User: Here is an 88-residue minibinder and its target, a BIG2 domain-containing protein from Longimicrobium, possibly just one domain of it.

Target: MQRRTRWTALLLTAAVTAGGAAACGDPLRPYPQFTINPRAVNVARGATVPVKIVLAGPNKSESWTVESGNPAVATVVQTETGATVSGASTGSTRLYVVTRTEGFGTVRDSATINVAP

Starting design: SIEEFQDQLNDNFFDAREELEEIQQQNPQNQQQNEQEFQQLMQEAHEEFQQLWEQIEQQPEQQQRRFFRRLFRRFRRRFRRFLRRIQQ

In silico complex, binder last:
């Protein structure tokens, strides 16, 4: 199963944002970006904690996916609001998130995972 | 194509994000302020990207690459300066 083909099936229309701190000739041009909270995930070995992930900005037909940088250290399971992180072994790795956007290319982000003894 | 250049910008943002997080692990103070400044750096680079494309979309691809390389180098230079401020 190809994740790229799955995410292109959804169209999300962002409302036009008329926000402007700066008085320039152009309106603000938002771009899609992830927010990950927390960006440093601390989890005990054998425990599970939630992480909130939001893709903000203009999105068209995009779902996003998550993965662990090292599943031997920590595993990551996608949820409706982000992900759950489970500690497997003491150490550090990263949580990665990716989406393919229409018009803005592939957007990626990451957060730190620390697994305590 | 514009998508190729957009992917390169996004890669620069992702690489910068990872470097910022490494530095903040050793410099944990002011993380919210640092996040806001990083968001502003990315926003400015994205706006420069869009403005640049409008000016050069009719030029040959080799010239387009030269202009975007300069933009990416400028973003990285600004980002390095920002990182130095975090570290003192």
């Amino acid at each position: 199963m190809q994740r790229r083909t799955r995410w292109t099936a959804l169209l999300l229309t962002a409302a036009v944002t008329a926000g402007g701190a700066a008085a320039c000739g152009d309106p603000l041009r938002p771009y899609p970006q992830f927010t990950i909270n927390p960006r440093a995930v601390n989890v005990a070995r054998g425990a599970t904690v939630p992480v909130k992930i939001v893709l903000a900005g203009p999105n068209k037909s995009e779902s996003w996916t998550v993965e662990s940088g090292n599943p031997a250290v920590a595993t990551v399971v996608q949820t409706e609001t982000g992900a759950t992180v489970s500690g497997a072994s003491t150490g550090s790795t990263r949580l990665y998130v990716v989406t393919r956007t229409e018009g803005f290319g592939t957007v990626r982000d990451s957060a730190t995972i620390n697994v305590a003894p | 194509s514009i998508e190729e250049f957009q992917d390169q910008l996004n890669d620069n943002f992702f690489d910068a994000r990872e470097e910022l997080e490494e530095i903040q692990q050793q410099n944990p103070q002011n993380q919210q302020q640092n996040e806001q400044e990083f968001q502003q750096l990315m926003q400015e680079a994205h706006e420069e990207f869009q403005q640049l494309w409008e000016q050069i979309e009719q030029q040959p691809e080799q010239q387009q690459r030269r202009f975007f390389r300069r933009l990416f180098r400028r973003f990285r230079r600004r980002f390095r300066r920002f990182l130095r401020r975090i570290q003192q």

How does the binder sit?

Expert: These structures and outcomes come from computation rather than measurement, so real binding may differ. Binder helix 1 lies across the target's strands. Its Asp7 and Asn10 hydrogen-bond to the target backbone, and Phe14 rests against target Tyr96, Arg108, Asp109 and Ser110. Salt bridges join binder Asp11 to Arg108, Arg17 to Asp109, Glu18 to Arg94, and Glu21 to Arg39 and Arg94. Helix 2 meets target Arg29, Tyr31 and Gln33.

User: Taking the best design so far as the parent each time, is p.Glu18Arg+p.Gln50Met a predicted downgrade?

Expert: Yes, a large one, with no reliable placement on the target. Binder Glu18 pairs with target Arg94 and hydrogen-bonds to Ser110, so arginine there probably brings repulsion. Binder Gln50, beside target Arg29, also changes and may contribute.

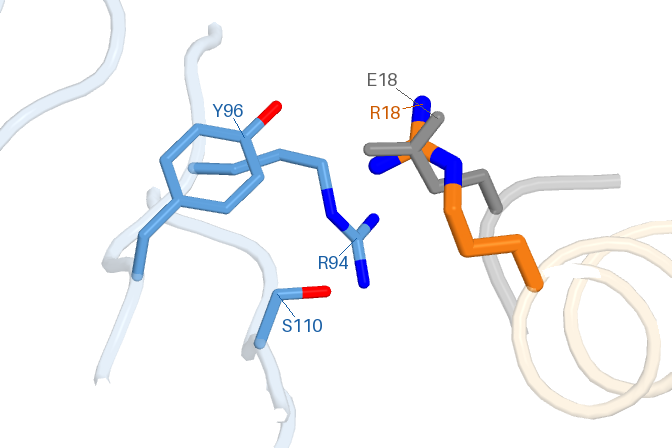
The p.Glu18Arg site with target Arg94, Tyr96 and Ser110, showing the old side chain in gray, the new in orange and target residues in blue. In every panel, a dashed line is a polar contact in that particular model; a bond that most other predictions lack is treated as absent in the text.

User: Does p.Phe14His+p.His46Gln show enhanced predicted affinity?

Expert: No, greatly diminished, and the model cannot settle on a complex. Binder Phe14 covers the strands around target Tyr96, while His46 leans on target Tyr31. Both replacements are more polar, which may weaken that packing.

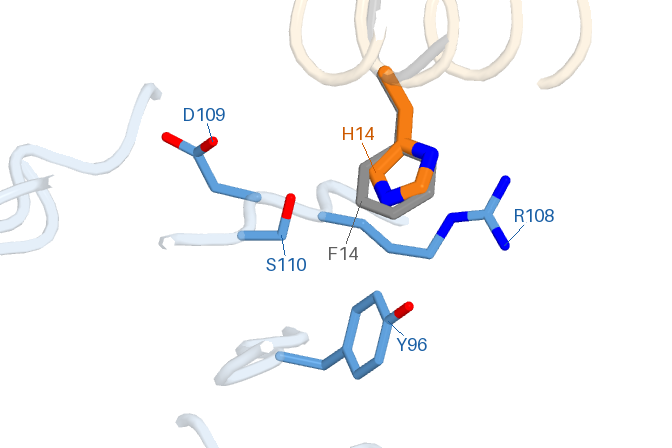
The p.Phe14His site with target Tyr96, Arg108, Asp109 and Ser110.

User: Is p.Glu21Leu+p.Glu35Val expected to improve affinity?

Expert: No, predicted affinity drops sharply, with no dependable pose. Leucine cannot form binder Glu21's salt bridges to target Arg39 and Arg94, and valine removes another acid near that Arg39. These arginines probably need an acidic partner.

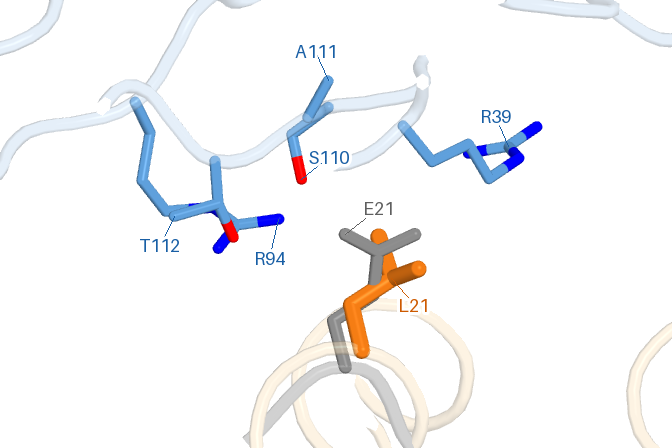
The p.Glu21Leu site with target Arg39 and Arg94.

User: Should p.Asp11Trp+p.Arg17Lys count as a predicted downgrade?

Expert: Yes, a downgrade, and the binder shifts. Binder Trp11 lies against target Arg108 but gives up aspartate's salt bridge, while Lys17 keeps the pairing with target Asp109. The lost bridge is a plausible cause, though neither substitution is isolated.

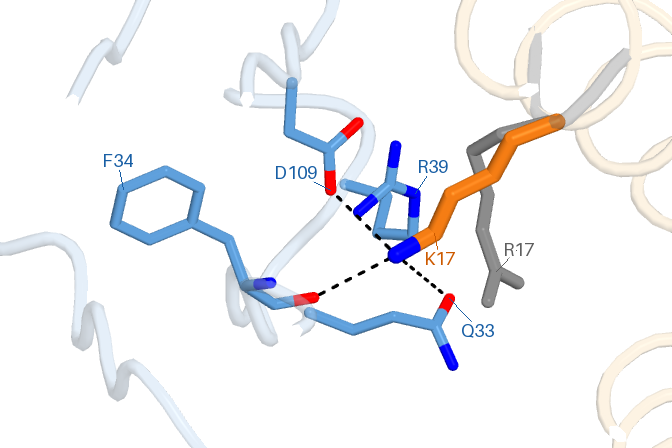
The p.Arg17Lys site with target Arg39 and Asp109.

User: Is affinity predicted to be enhanced in p.Phe14Leu?

Expert: Yes, greatly, and this mutant becomes the parent. Binder Leu14 still meets target Tyr96, Arg108 and Asp109, but not Ser110. Binder Glu18 switches its hydrogen bond from Ser110 to Tyr96, Asn10 gains one to target Tyr31, and Glu35 pairs with target Arg39. A smaller hydrophobic side chain seems to let its neighbours seat better.

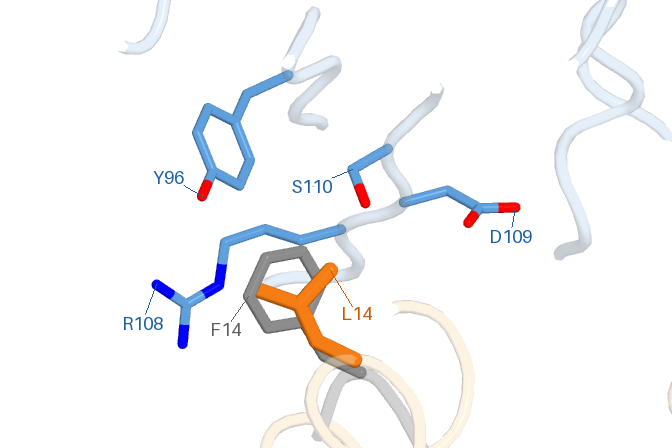
The p.Phe14Leu site with target Tyr96, Arg108, Asp109 and Ser110.

User: Does p.His46Phe+p.Glu47Val improve computed affinity?

Expert: No, it drops. Like histidine, binder Phe46 touches target Tyr31 and Phe104, while Val47 loses glutamate's faint contact with target Arg29. Binder Asn10 and Glu18 lose their hydrogen bonds to the target tyrosines, which may explain the decline.

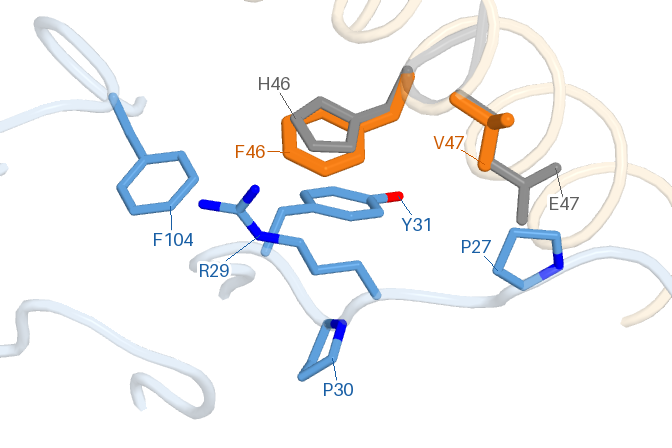
The p.His46Phe+p.Glu47Val sites with target Arg29, Tyr31 and Phe104.

User: Would the model call p.Leu14Phe+p.Glu54Gln a downgrade?

Expert: Yes, a large one. Binder Phe14 reaches target Ser110 again, the pose moves, and binder Asn10 and Arg17 lose their bonds to target Tyr31 and Asp109. Binder position 54 has no lasting contact either way, so the returning ring is the likelier cause.

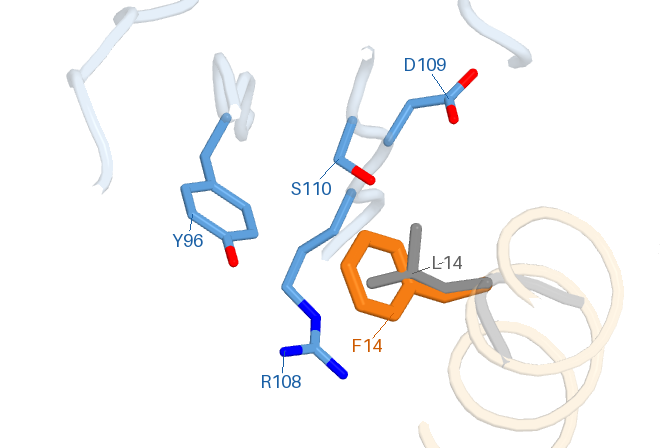
The p.Leu14Phe site with target Tyr96, Arg108, Asp109 and Ser110.

User: Does p.Leu14Gln+p.Gln50Glu have enhanced affinity in the model?

Expert: No, predicted affinity is much diminished. In a shifted pose, binder Gln14 touches target Asp109 and hydrogen-bonds to Ser110 but leaves Tyr96 and Arg108. Binder position 50 only grazes target Phe104 in both designs. The new hydrogen bond apparently cannot replace leucine's packing.

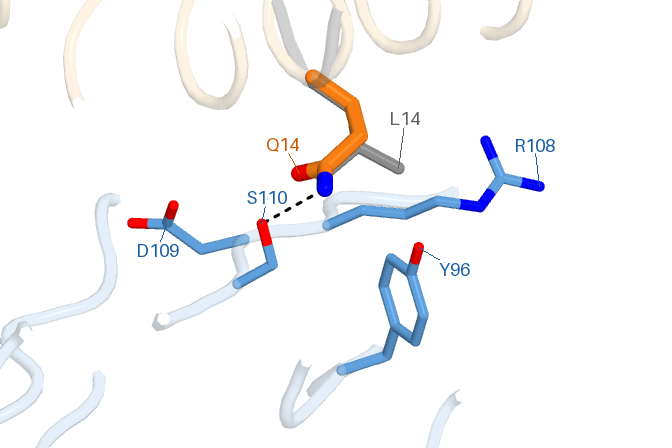
The p.Leu14Gln site with target Tyr96, Arg108, Asp109 and Ser110.

User: Does p.Gln39Arg+p.Gln59Ile improve the predicted affinity?

Expert: Yes, it improves, and both substitutions carry forward. The binder repositions, and its Arg39 keeps glutamine's contact with target Gln33 while adding hydrogen bonds to Thr35 and the Phe34 backbone, despite nearing the target's own Arg39. Arginine's reach may help, but binder Ile59, in a loop without steady target contact, cannot be excluded.

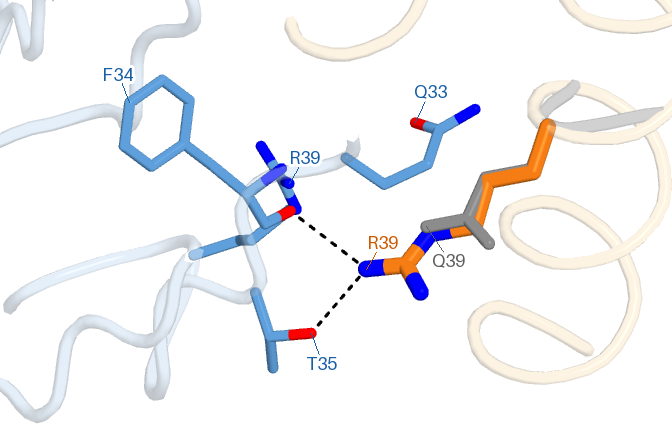
The p.Gln39Arg site with target Gln33, Phe34, Thr35 and Arg39.

User: Is p.Arg17Phe+p.Gln33Thr an expected downgrade?

Expert: Yes, a severe one, leaving the binder's position uncertain. Phenylalanine cannot keep binder Arg17's salt bridge to target Asp109. That probably matters more than changing binder Gln33, which has no regular target partner.

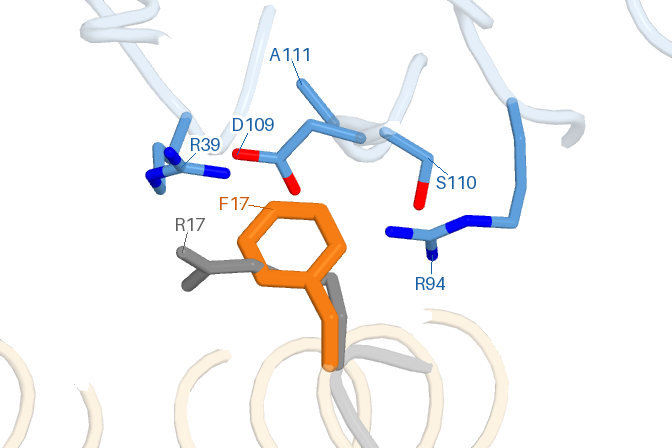
The p.Arg17Phe site with target Arg39 and Asp109.

User: Does p.Leu14Thr+p.His46Ile enhance predicted affinity?

Expert: No, it is greatly diminished, and no convincing complex emerges. Binder Leu14 meets target Arg108 and Asp109, and His46 meets target Tyr31 and Phe104. Both replacements branch close to the backbone, which may suit neither these contacts nor the helices.

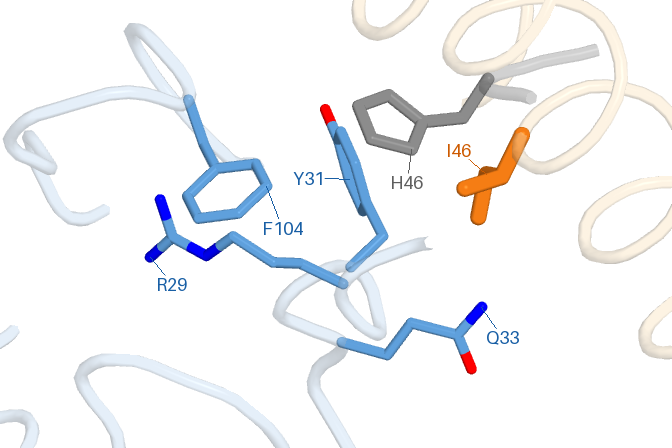
The p.His46Ile site with target Tyr31 and Phe104.

User: Should p.Glu21Asp+p.Met42Lys improve affinity, by the model's account?

Expert: Yes, predicted affinity improves, making this the parent. Binder Glu21 only rests against target Arg39, whereas Asp21 forms salt bridges with it and Arg94. Binder Lys42 packs against and hydrogen-bonds to target Gln33, which methionine merely brushes. The pose shifts and binder Glu35 loses its salt bridge. Either substitution could account for the gain.

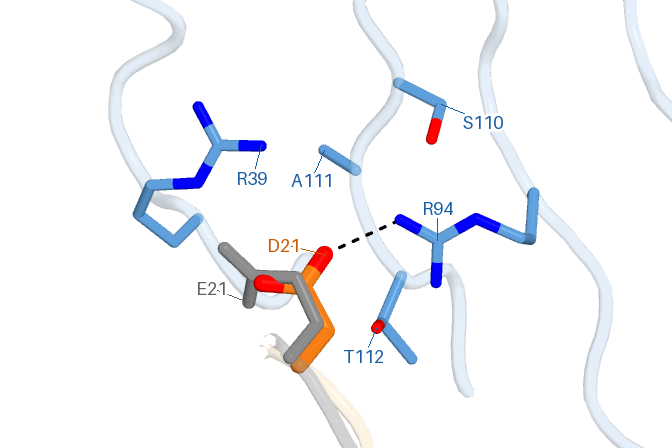
The p.Glu21Asp site with target Arg39 and Arg94.

User: Is p.Phe13Leu a downgrade in the predictions?

Expert: Yes, a downgrade. Binder Leu13 still touches target Tyr31, but the pose moves and binder Asn10 loses its hydrogen bond to that tyrosine, although helix 2 gains contacts nearby. Phenylalanine's broad ring may support Tyr31 better.

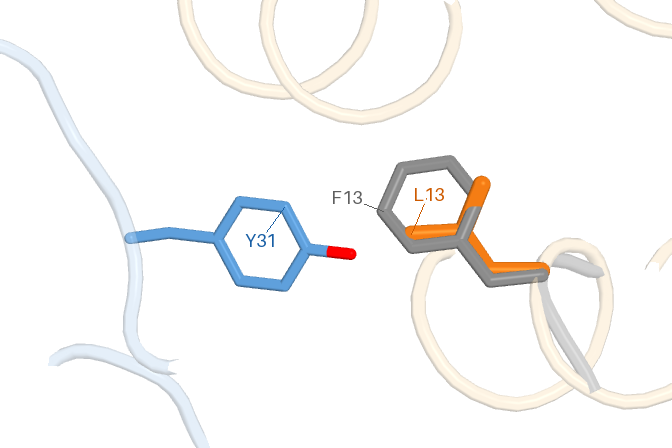
The p.Phe13Leu site with target Tyr31.

User: Does p.Asp21Glu+p.Arg78His show enhanced computed affinity?

Expert: No, comparable, so the parent stays. Binder Glu21 trades aspartate's salt bridges for simple contact with target Arg39, but binder Glu35 pairs with that arginine again as the pose shifts. His78, on binder helix 3, newly touches target Trp7. These changes may offset one another.

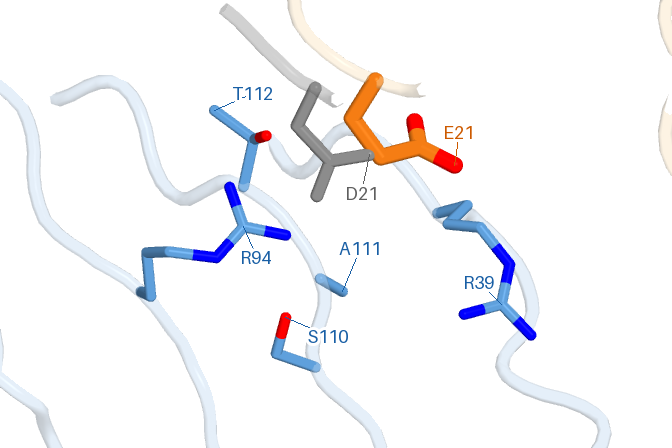
The p.Asp21Glu site with target Arg39 and Arg94.

User: Is p.Glu18Asp+p.Glu44Pro predicted to improve affinity?

Expert: No, it drops. Binder Asp18 pairs with target Arg94 and hydrogen-bonds to Ser110, losing glutamate's bond to Tyr96. The binder moves, and its Asn10 and Phe13 lose interactions with target Tyr31. Binder position 44 has no stable target contact, but proline could distort helix 2, so the cause is unresolved.

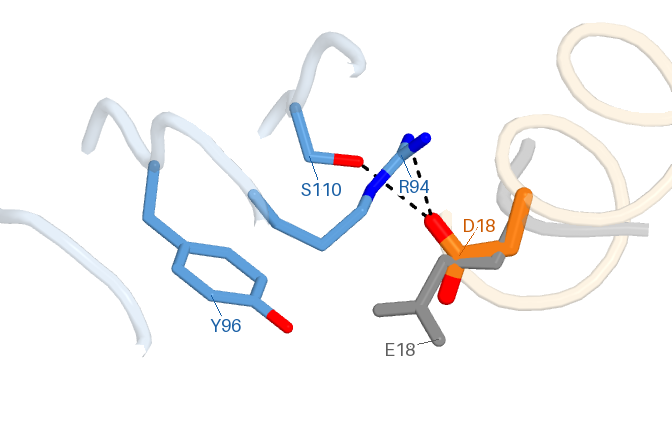
The p.Glu18Asp site with target Arg94, Tyr96 and Ser110.

User: Should p.Ala45Phe be considered a predicted downgrade?

Expert: No, essentially a lateral move, and it is not kept. The pose shifts, but neither side chain at binder position 45 engages the target consistently, so the extra bulk appears to add nothing.

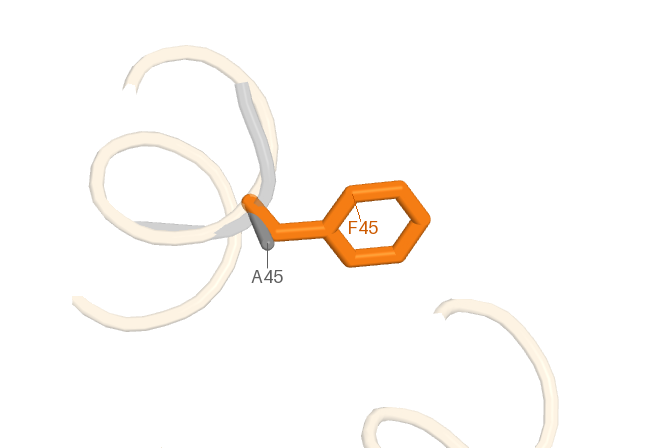
The p.Ala45Phe site, with no target residue close enough to be drawn.

User: Does p.Asp21Tyr+p.Ala45Gln show enhanced predicted affinity?

Expert: No, greatly diminished. Binder Tyr21 lies against target Thr112 in an altered pose, giving up the salt bridges to Arg39 and Arg94. Binder position 45 stays clear of the target and tolerates phenylalanine, so losing the acid is the likelier cause.

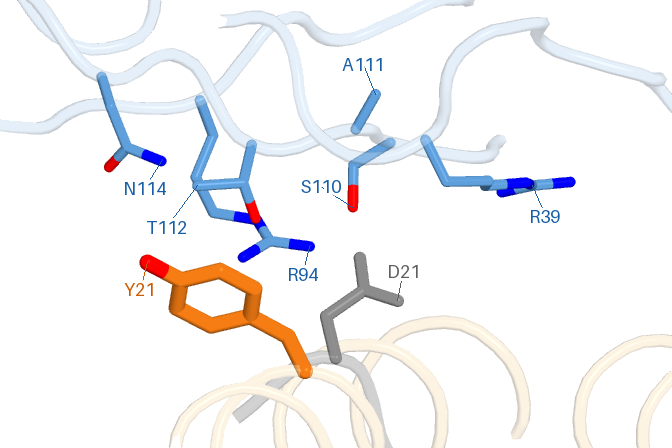
The p.Asp21Tyr site with target Arg39, Arg94 and Thr112.

User: Which design is best overall, and what does this target want?

Expert: The best carries p.Phe14Leu+p.Glu21Asp+p.Gln39Arg+p.Met42Lys+p.Gln59Ile. It is predicted to bind far better than the start, with a confidently modelled interface.

Final design: SIEEFQDQLNDNFLDAREELDEIQQQNPQNQQQNEQEFRQLKQEAHEEFQQLWEQIEQIPEQQQRRFFRRLFRRFRRRFRRFLRRIQQ

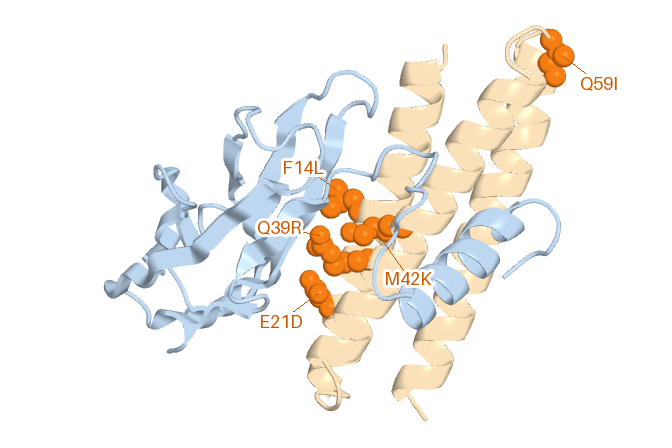
The final complex, with the target in pale blue, the binder in pale orange and side chains that differ from the start as orange spheres.

On binder helix 1, the predictions favor leucine at 14 against target Tyr96, Arg108 and Asp109, and phenylalanine at 13 against Tyr31, the two preferences established by single substitutions. Around them they favor complementary charges: binder Asp11 for target Arg108, Arg17 for Asp109, Glu18 by Arg94 and Tyr96, and either acid at 21 by Arg39 and Arg94. Binder Asp7 and Asn10, never varied, supply hydrogen bonds to the target backbone, and Asn10 also bonds to Tyr31.

On binder helix 2, they favor long, basic hydrogen-bond donors at 39 and 42 beside target Gln33, and histidine at 46 against Tyr31 and Phe104, though all this rests on paired substitutions.

The predictions argue against aromatic or polar residues at binder position 14, a smaller side chain at 13, removing or reversing the charges at 11, 17, 18 and 21, and probably proline within helix 2.